Our target was a tail fiber protein from Enterobacteriaceae. The site on it was made mostly of loops, with a little helix, and it offered a mixture of small hydrophobic patches, polar side chains and exposed backbone.

Here is the target sequence: MGAGAPPIGIPFFWPSAAMPNTVMPEWADMVFMKFNGASFSATTYPQLALVFPSLVIPEARGEFLRTWDDGRGVDSGRALLSAQGDAIRNITGSFGGTTNNDTCSVLGQGVGVFANGTSLVTPTNGSVIGSATRPVTMTLDVSRQVPTASENRSRNIAFNFLVRAK

And here is the starting binder, a 122-residue nanobody: EVQLVESGGGLVQAGGSLRLFCAASGFTISNYRVAWLRQAPGKRREWVAMIDPKGKTEYADSVKDRFTISRDNAKNTVSLQMNSLKPEDTAIYFCAAFLTGRRYGYIAREHWGQGTQVTVSS

Folding the sequences together gives this model.
């Protein structure tokens, strides 16, 4: 009866690609399922149908799990087994030139995430000197300083995420 | 206010019929997978039937061919027609509605009713 296996309907982390019923002889007659978006038959798995009355095990591969808000207000209105994409808090700033009558400067007036650096040159009038050009825009590219990826993520370690169906 | 309310329960003789209703207010039930479950006192809860937004149905073996789940989107309800009732069908019947994602099975919304009593006398 179980022989140390998780109860039916309790999700767990499994550190192998081989399914638990193929690794543990004591569990050979059990059925384990991945959270991969698949439907299952309530006739075949009547106990699992009580845990997932929708008869669908949602996709969770590659997801971080978040405990349910349940009225706490940190993640308000969040439904159990719902998905949530990645996000960060907004970061803002600005910079620009002066409008005073003493200089024509391209850089200055840092606000928010931008700050003025050291002023090393005397401001000059906006005369054209030689053939040199200046950028008319600035870009922000954080990948020059920190690792980036197509999604936000913490450092992590991967497990198989399974549930016992039978 | 968002509510899912069961009705139509009552006392019926064995061999008789009842029709249960699951009425939604504050949301549109037509996009939801809707399931009926039941629980008799001292017994395990049982899954009974389901209808998806496309009208596909599934039934527990114990009720197959006797129960029919259907939806009435104009009235924003799902119903369970129960025929050839047996004393073993005596239970509190609950409906639950799940708004699932397209192909990934996420649940965006979940609603439960409070249950309606069905009693089948011999």
């Amino acid at each position: 009866m179980g022989a140390g296996a998780p109860p039916i309907g309790i999700p767990f982390f499994w550190p192998s690609a081989a399914m638990p019923n193929t690794v543990m002889p004591e569990w050979a007659d059990m059925v384990f399922m991945k959270f991969n978006g698949a439907s299952f038959s309530a006739t075949t798995y009547p106990q699992l149908a009580l845990v997932f009355p929708s008869l669908v095990i949602p996709e969770a591969r590659g997801e971080f799990l978040r405990t349910w808000d349940d009225g706490r207000g940190v993640d308000s209105g969040r439904a159990l087994l719902s998905a949530q994409g990645d996000a960060i808090r907004n970061i803002t700033g600005s910079f620009g030139g002066t409008t005073n009558n003493d200089t024509c400067s391209v850089l200055g007036q840092g606000v928010g995430v931008f700050a003025n650096g050291t002023s090393l040159v005397t401001p000059t009038n906006g005369s054209v000197i030689g053939s040199a050009t200046r950028p008319v825009t600035m870009t922000l590219d954080v990948s020059r300083q920190v690792p980036t990826a197509s999604e936000n993520r913490s450092r992590n370690i991967a497990f198989n995420f399974l549930v016992r169906a039978k | 206010e968002v509510q899912l309310v069961e009705s139509g329960g009552g006392l019926v003789q064995a061999g008789g019929s009842l029709r249960l209703f699951c009425a939604a207010s504050g949301f549109t039930i037509s996009n939801y997978r809707v399931a009926w479950l039941r629980q008799a006192p001292g017994k395990r809860r049982e899954w009974v039937a389901m209808i998806d937004p496309k009208g596909k149905t599934e039934y527990a073996d114990s009720v197959k061919d006797r129960f029919t789940i259907s939806r009435d989107n104009a009235k924003n309800t799902v119903s369970l027609q129960m025929n050839s009732l047996k004393p073993e069908d005596t239970a509190i019947y609950f409906c639950a509605a799940f708004l699932t994602g397209r192909r990934y099975g996420y649940i965006a919304r979940e609603h439960w009713g409070q249950g309606t009593q069905v009693t089948v006398s011999s």

Every structure and every verdict on binding came from computer prediction, not from measurement. I'll number residues sequentially along each chain, without an antibody numbering scheme, and replacements always refer to the binder.

At the start, the binder's CDR1 used R33 to reach target S54 and V56. In CDR2, M50 lay against target L55, and E58 hydrogen-bonded to target S41 and A42. The framework helped too, through R45, W47 and W112. CDR3 placed F98 on target P53 and S54, while Y104, Y106 and I107 between them reached target E59, E63, L81 and A83. That design was the current lead as we began.

For the first mutant, F98Y/I107P/A108E, the model predicted impaired binding. Binder F98 had rested on target P53 and S54, I107 had held target L81 through both side chain and backbone, and A108 had only grazed target A79. The mutant had no reliable pose. Proline may have distorted the loop, but the added hydroxyl or charge could also have been responsible.

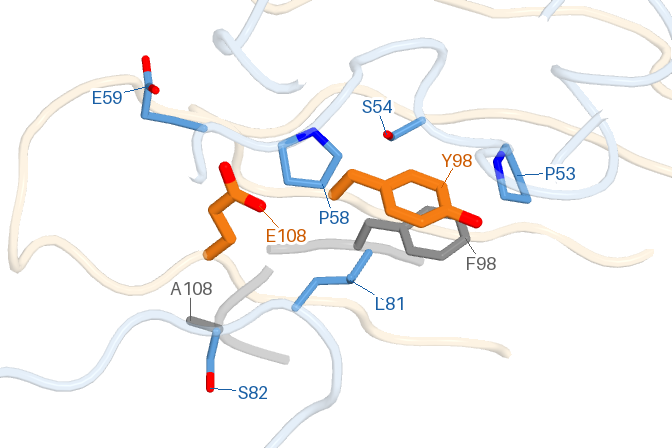
F98Y and A108E near target P53, S54, E59 and L81, with old side chains in gray, new ones in orange and target residues in blue. These views use one predicted model apiece and draw its polar contacts as dashes; the description keeps to bonds found in a majority of the models.

With E58Y/G105F/Y106W against the current lead, the predicted advantage went to the lead. The hydrogen bonds from binder E58 to target S41 and A42, and from binder Y106 to target E63, were both at stake, and a ring replaced the glycine beside target V56 and P58. Perhaps the extra bulk could not make up for those polar groups, though no dependable pose emerged to show it.

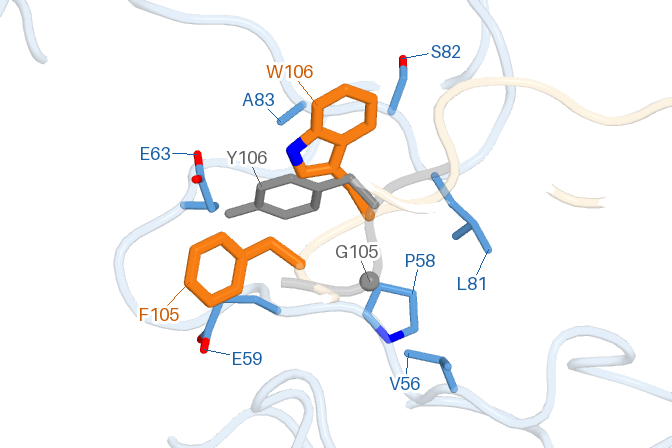
Y106W and G105F beside target V56, P58, E59, E63 and A83.

The E58L/Y104F/R109K mutant was expected to bind less avidly than the current lead. Binder Y104 had bonded to target E59 through its backbone, which phenylalanine retains, and R109 had no steady partner. Leucine, however, cannot make glutamate's side-chain hydrogen bonds. That made E58L a plausible suspect, although the mutant's own contacts were unresolved.

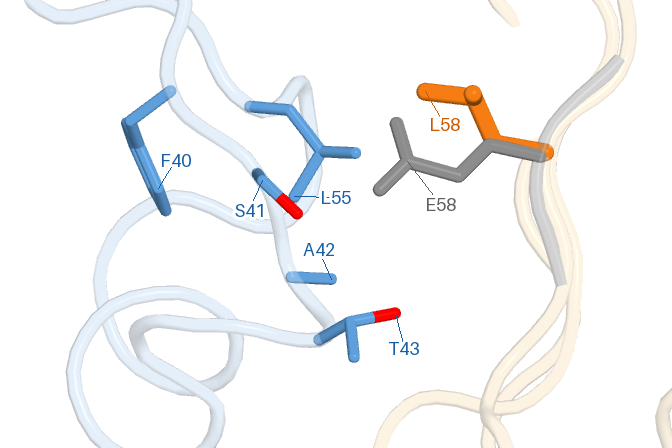
E58L laid onto the earlier design's pose, with target S41, A42, T43 and L55.

Modelling R33N/I107S/R109Y gave impaired binding. Binder R33 had hydrogen-bonded to the backbone of target S54 and leaned on V56, and asparagine has a much shorter reach. Serine likewise offers little of the greasy surface that binder I107 had presented to target L81. Either loss might explain why the mutant could not be placed with confidence.

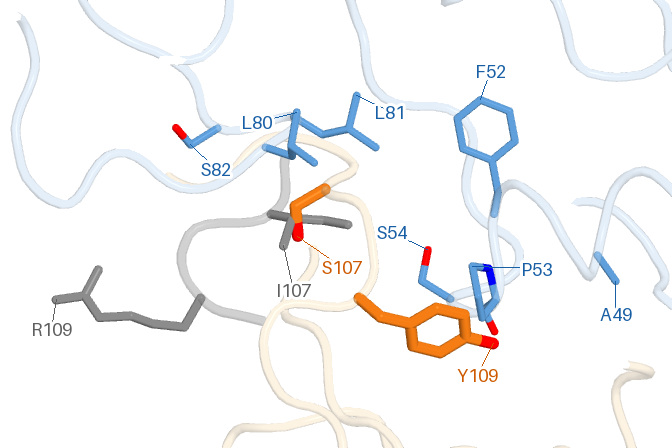
I107S and R109Y overlaid on the earlier pose, with target P53, S54, L81 and S82.

Between Y106P/I107S/R109Q and the current lead, computed binding favored the lead. Two neighboring contact residues went at once: binder Y106, which had touched target E59, E63 and A83, and binder I107, on target L81. No trustworthy pose remained, possibly because this stretch of CDR3 had too little left to grip with.

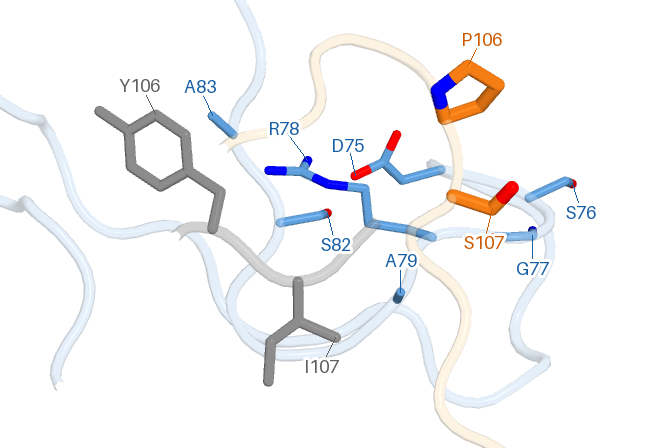
Y106P and I107S on the earlier pose, near target R78, A79, S82 and A83.

The G101S mutant was predicted to bind more avidly than the current lead. Neither glycine nor serine at this CDR3 position made steady contact with the target, so the contacts did not explain the gain. Serine allows fewer backbone conformations and may have steadied the loop. This mutant became the current lead, and G101S was carried forward.

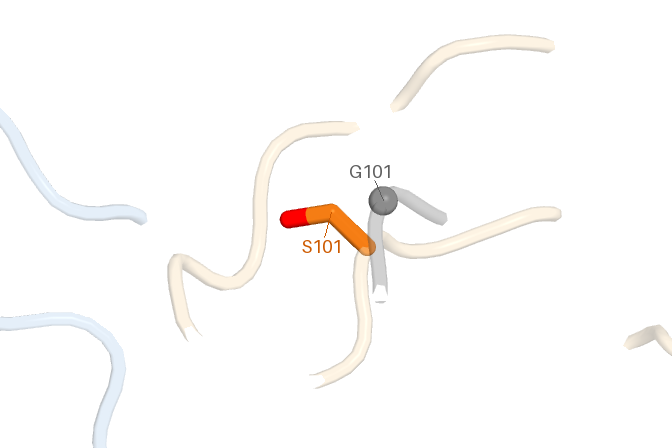
G101S, with no target residue close enough to be drawn.

For I107Y, the model reported impaired binding. Isoleucine had sat against target L81 while their backbones shared a hydrogen bond, and the tyrosine mutant had no reliable placement. Because this replacement came alone, we can say that tyrosine was unfavorable in this version of the loop, perhaps because it disturbed that pairing.

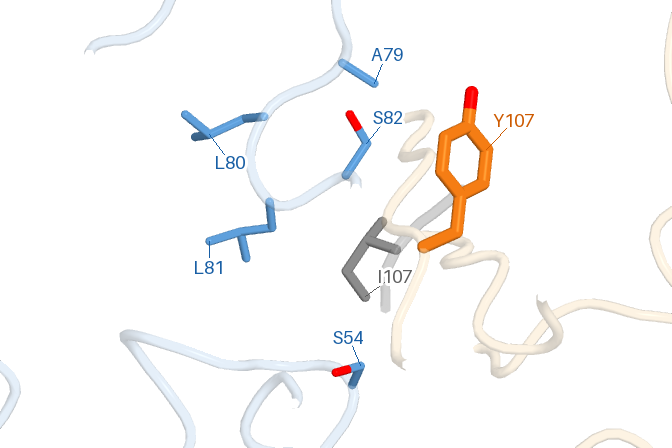
I107Y with target S54, A79, L80, L81 and S82.

Setting I107W against the current lead gave the lead a large predicted advantage. The same contact with target L81 was at stake, and again the pose was uncertain. Tryptophan has plenty of hydrophobic surface, so I would infer that shape and fit mattered here beyond greasiness alone.

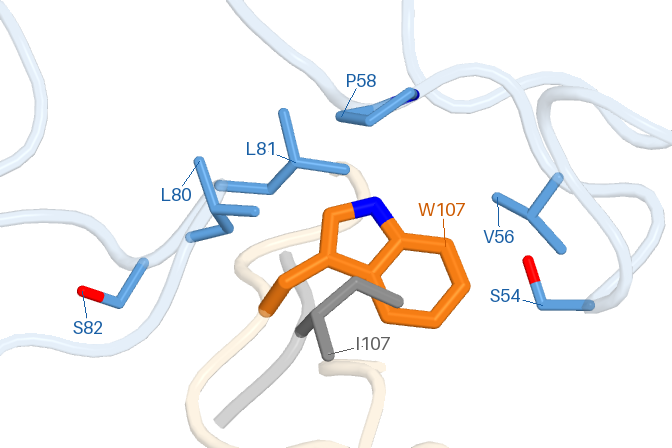
I107W among target S54, V56, P58 and L81.

The R33H/Y59N/Y106A mutant was expected to bind far less avidly than the current lead. Histidine shortened the side chain that had reached target S54 and V56, and alanine removed the ring that had covered target E59 and A83. Binder Y59, in CDR2, had made a backbone hydrogen bond to target T43. Lost side-chain contacts were a reasonable explanation, but there was no firm pose to check it against.

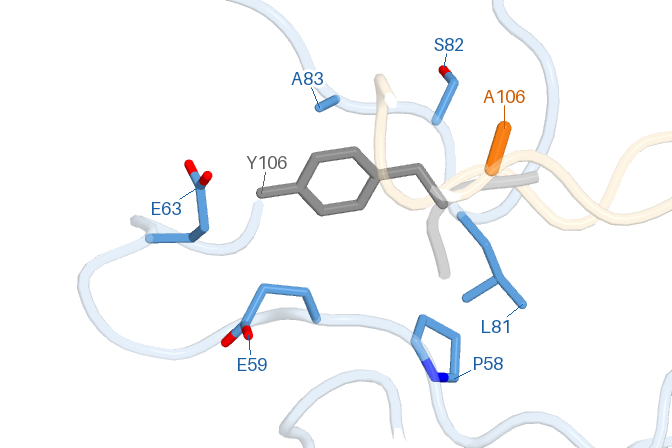
Y106A near target P58, E59, E63 and A83.

The computed result for R33Y/G105E/A108K was sharply impaired binding. Binder R33 had bonded to target S54, whereas G105 and A108 had merely brushed the surface. Losing the arginine could have hurt, as could adding a negative charge near target E59. The new contacts could not be established, and the causes stayed entangled.

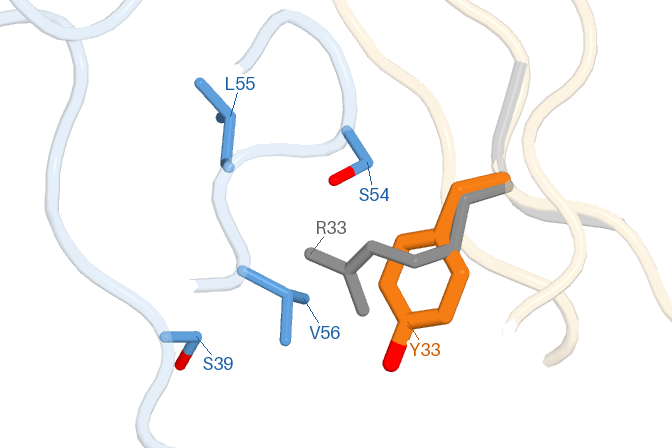
R33Y laid onto the earlier pose, beside target S39, S54, L55 and V56.

In F98S versus the current lead, the prediction strongly favored the lead. The binder's phenylalanine had lain against target P53 and S54, and with serine there was no convincing pose. Aromatic rings stack well on proline, which a small polar side chain cannot imitate. This single replacement suggested that F98 was an anchor.

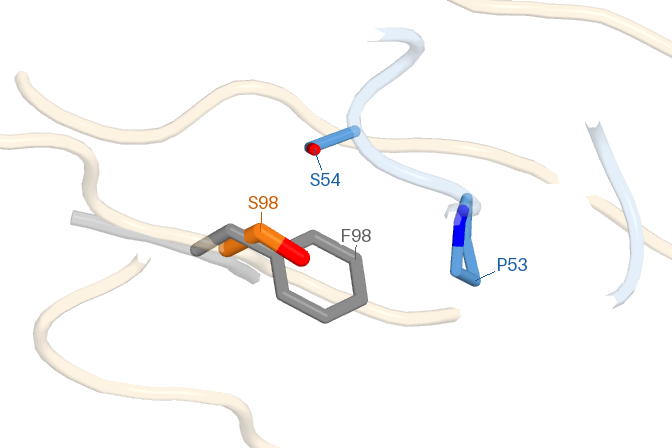
F98S facing target P53 and S54.

The M50L/F98H/Y106R mutant was predicted to bind much less avidly than the current lead. The binder's flexible methionine on target L55 became a branched leucine, the ring on target P53 became smaller and more polar, and the tyrosine by target E59 and E63 became arginine. You might expect those acidic residues to welcome a positive charge, but any such benefit failed to rescue the combination, whose pose was unresolved.

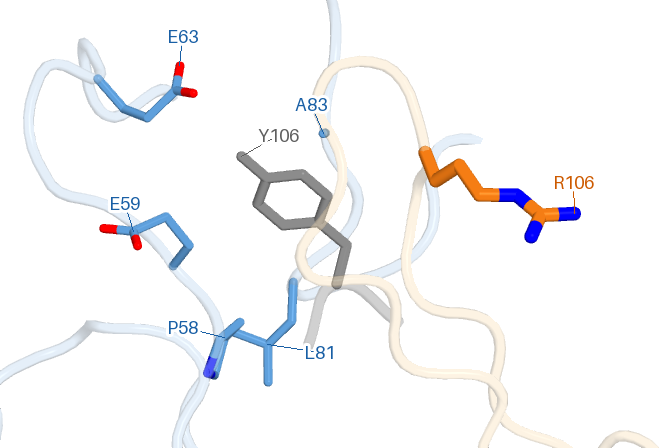
Y106R superimposed on the earlier pose, with target E59, E63 and A83.

For E58Y/T100D/Y106L, the model returned greatly impaired binding. In the lead, binder E58 had hydrogen-bonded to target S41, A42 and T43, binder Y106 had bonded to target E63, and binder T100 had just skimmed target S54. The mutant gave no dependable pose. Disturbing two polar attachments may have been costly, though the new aspartate could not be cleared either.

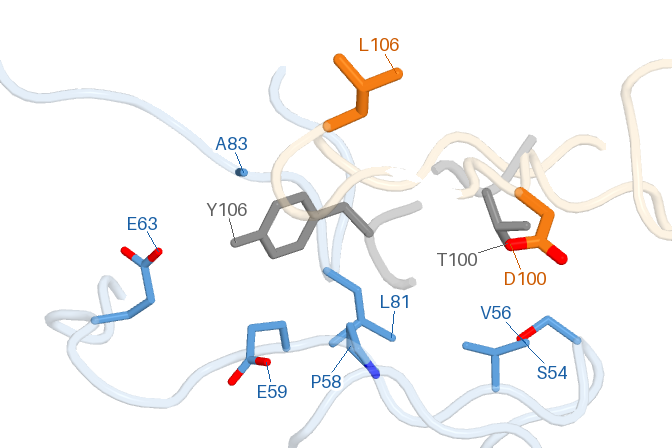
Y106L and T100D on the earlier pose, near target S54, V56, E59 and E63.

When T100I/I107Y/E110I was compared with the current lead, the predicted advantage went to the mutant, by a wide margin. Binder I100 now rested on target V56. Binder I110 covered target A79, L81 and S82, where glutamate had made no steady contact. Binder Y107 lay across target V56, P58 and L81, hydrogen-bonded to S54 and the backbone of V56, and paired its own backbone with A83 instead of L81.

Contacts shifted elsewhere too. Binder A35 and W47 gained contacts with target P53, and binder R33 settled against target S54, while binder Y104 and Y106 let go of target E59. Remember that I107Y alone had been unfavorable. The new isoleucines may have helped seat the loop so that tyrosine could fit, but the credit belonged to the combination. All three replacements joined G101S in the current lead.

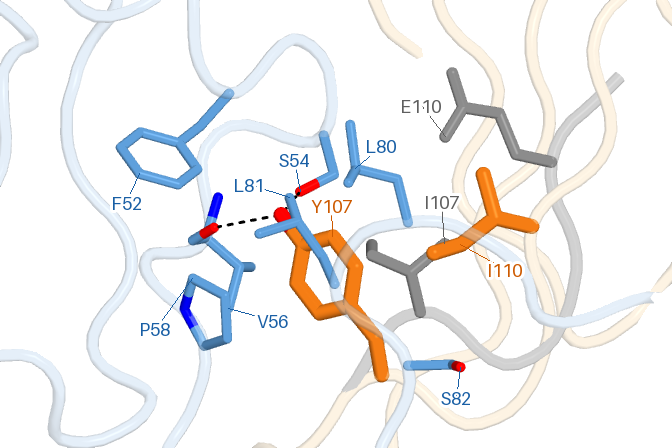
I107Y and E110I with target S54, V56, P58, L81 and S82.

The R33L/A35M/G105W mutant was expected to bind far less avidly than the current lead. Leucine could not reproduce the arginine's hydrogen bond to target S54. Meanwhile, two small binder residues grew considerably: A35, against target P53, and G105, whose backbone in this lead paired with that of target E59. Crowding or the lost bond might have been responsible, but no reliable pose was available to tell us.

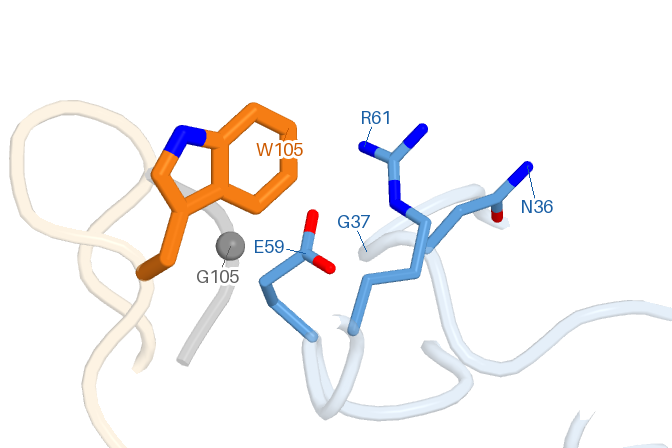
G105W laid onto the earlier pose, near target N36, G37, E59 and R61.

The model's verdict on G105S was impaired binding. Serine kept the backbone hydrogen bond with target E59 and added a contact with target G37. Elsewhere, binder Y107 gained packing against target S54, while binder I110 lost target A79. These contacts did not clearly explain the decline, although glycine's flexibility may have suited the loop better.

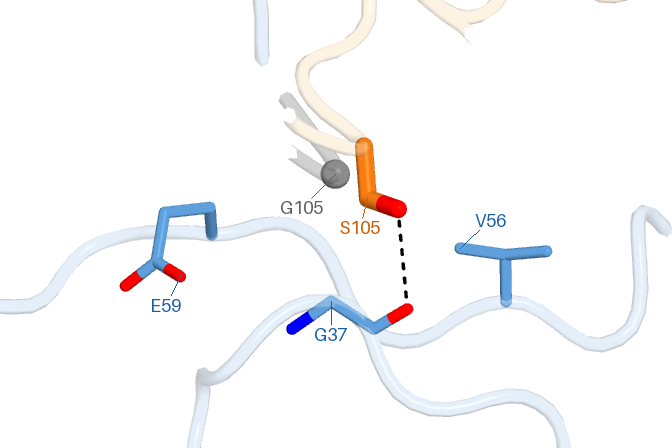
G105S beside target G37, V56 and E59.

For Y107P against the current lead, computed binding heavily favored the lead. Tyrosine's network with target S54, V56, P58, L81 and A83 shrank to a glancing touch on L81. Binder A35, L37 and W47 also lost contacts with target P53. Binder Y59 and Y104 regained backbone bonds to target T43 and E59, respectively, but apparently these could not compensate. Proline has no aromatic ring, hydroxyl or backbone NH, and its effect seemed to spread across the interface.

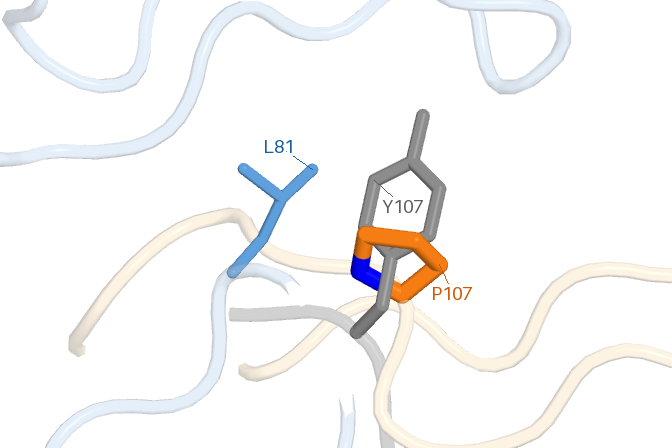
Y107P near target L81, with the old binder laid onto the new pose.

So the best design overall was T100I/G101S/I107Y/E110I. It was predicted to bind far better than the start, with moderate confidence in the modelled interface.

Here is its sequence: EVQLVESGGGLVQAGGSLRLFCAASGFTISNYRVAWLRQAPGKRREWVAMIDPKGKTEYADSVKDRFTISRDNAKNTVSLQMNSLKPEDTAIYFCAAFLISRRYGYYARIHWGQGTQVTVSS

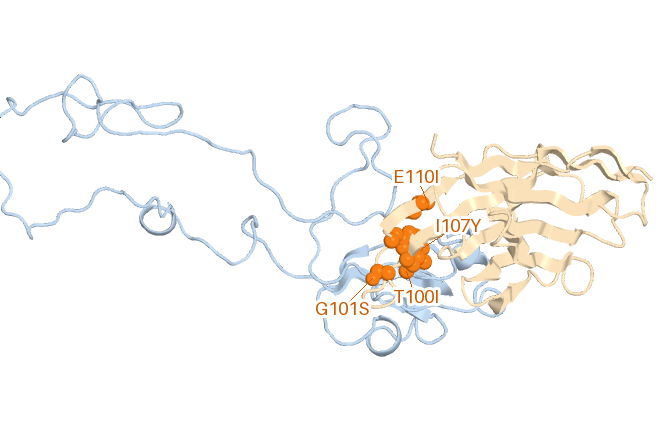
The whole final complex, with the target in pale blue, the binder in pale orange and side chains that differ from the start as orange spheres.

What, then, did this target want from a binder? The predictions favored hydrophobic cover for its loops, secured by hydrogen bonds that often went to backbone. On the binder, that meant phenylalanine at 98 against target P53, and tyrosine at 107 together with isoleucines at 100 and 110, spanning target V56, P58 and L81. They also preferred serine at binder position 101 and glycine at 105.

Around that core, the favored design kept R33 reaching target S54, E58 bonding to the target's S41 to T43 loop, M50 on target L55 and Y106 on target A83. Those positions were only ever changed in combinations, so their individual needs were less certain. Binder A35 and the untested framework residues L37, W47 and W112 completed the packing around target P53.

The predictions argued against shrinking binder F98 to serine, enlarging G105, putting proline or tryptophan at 107, or introducing the tyrosine there without its accompanying replacements. Above all, they favored a CDR3 whose side chains fitted this surface as a group.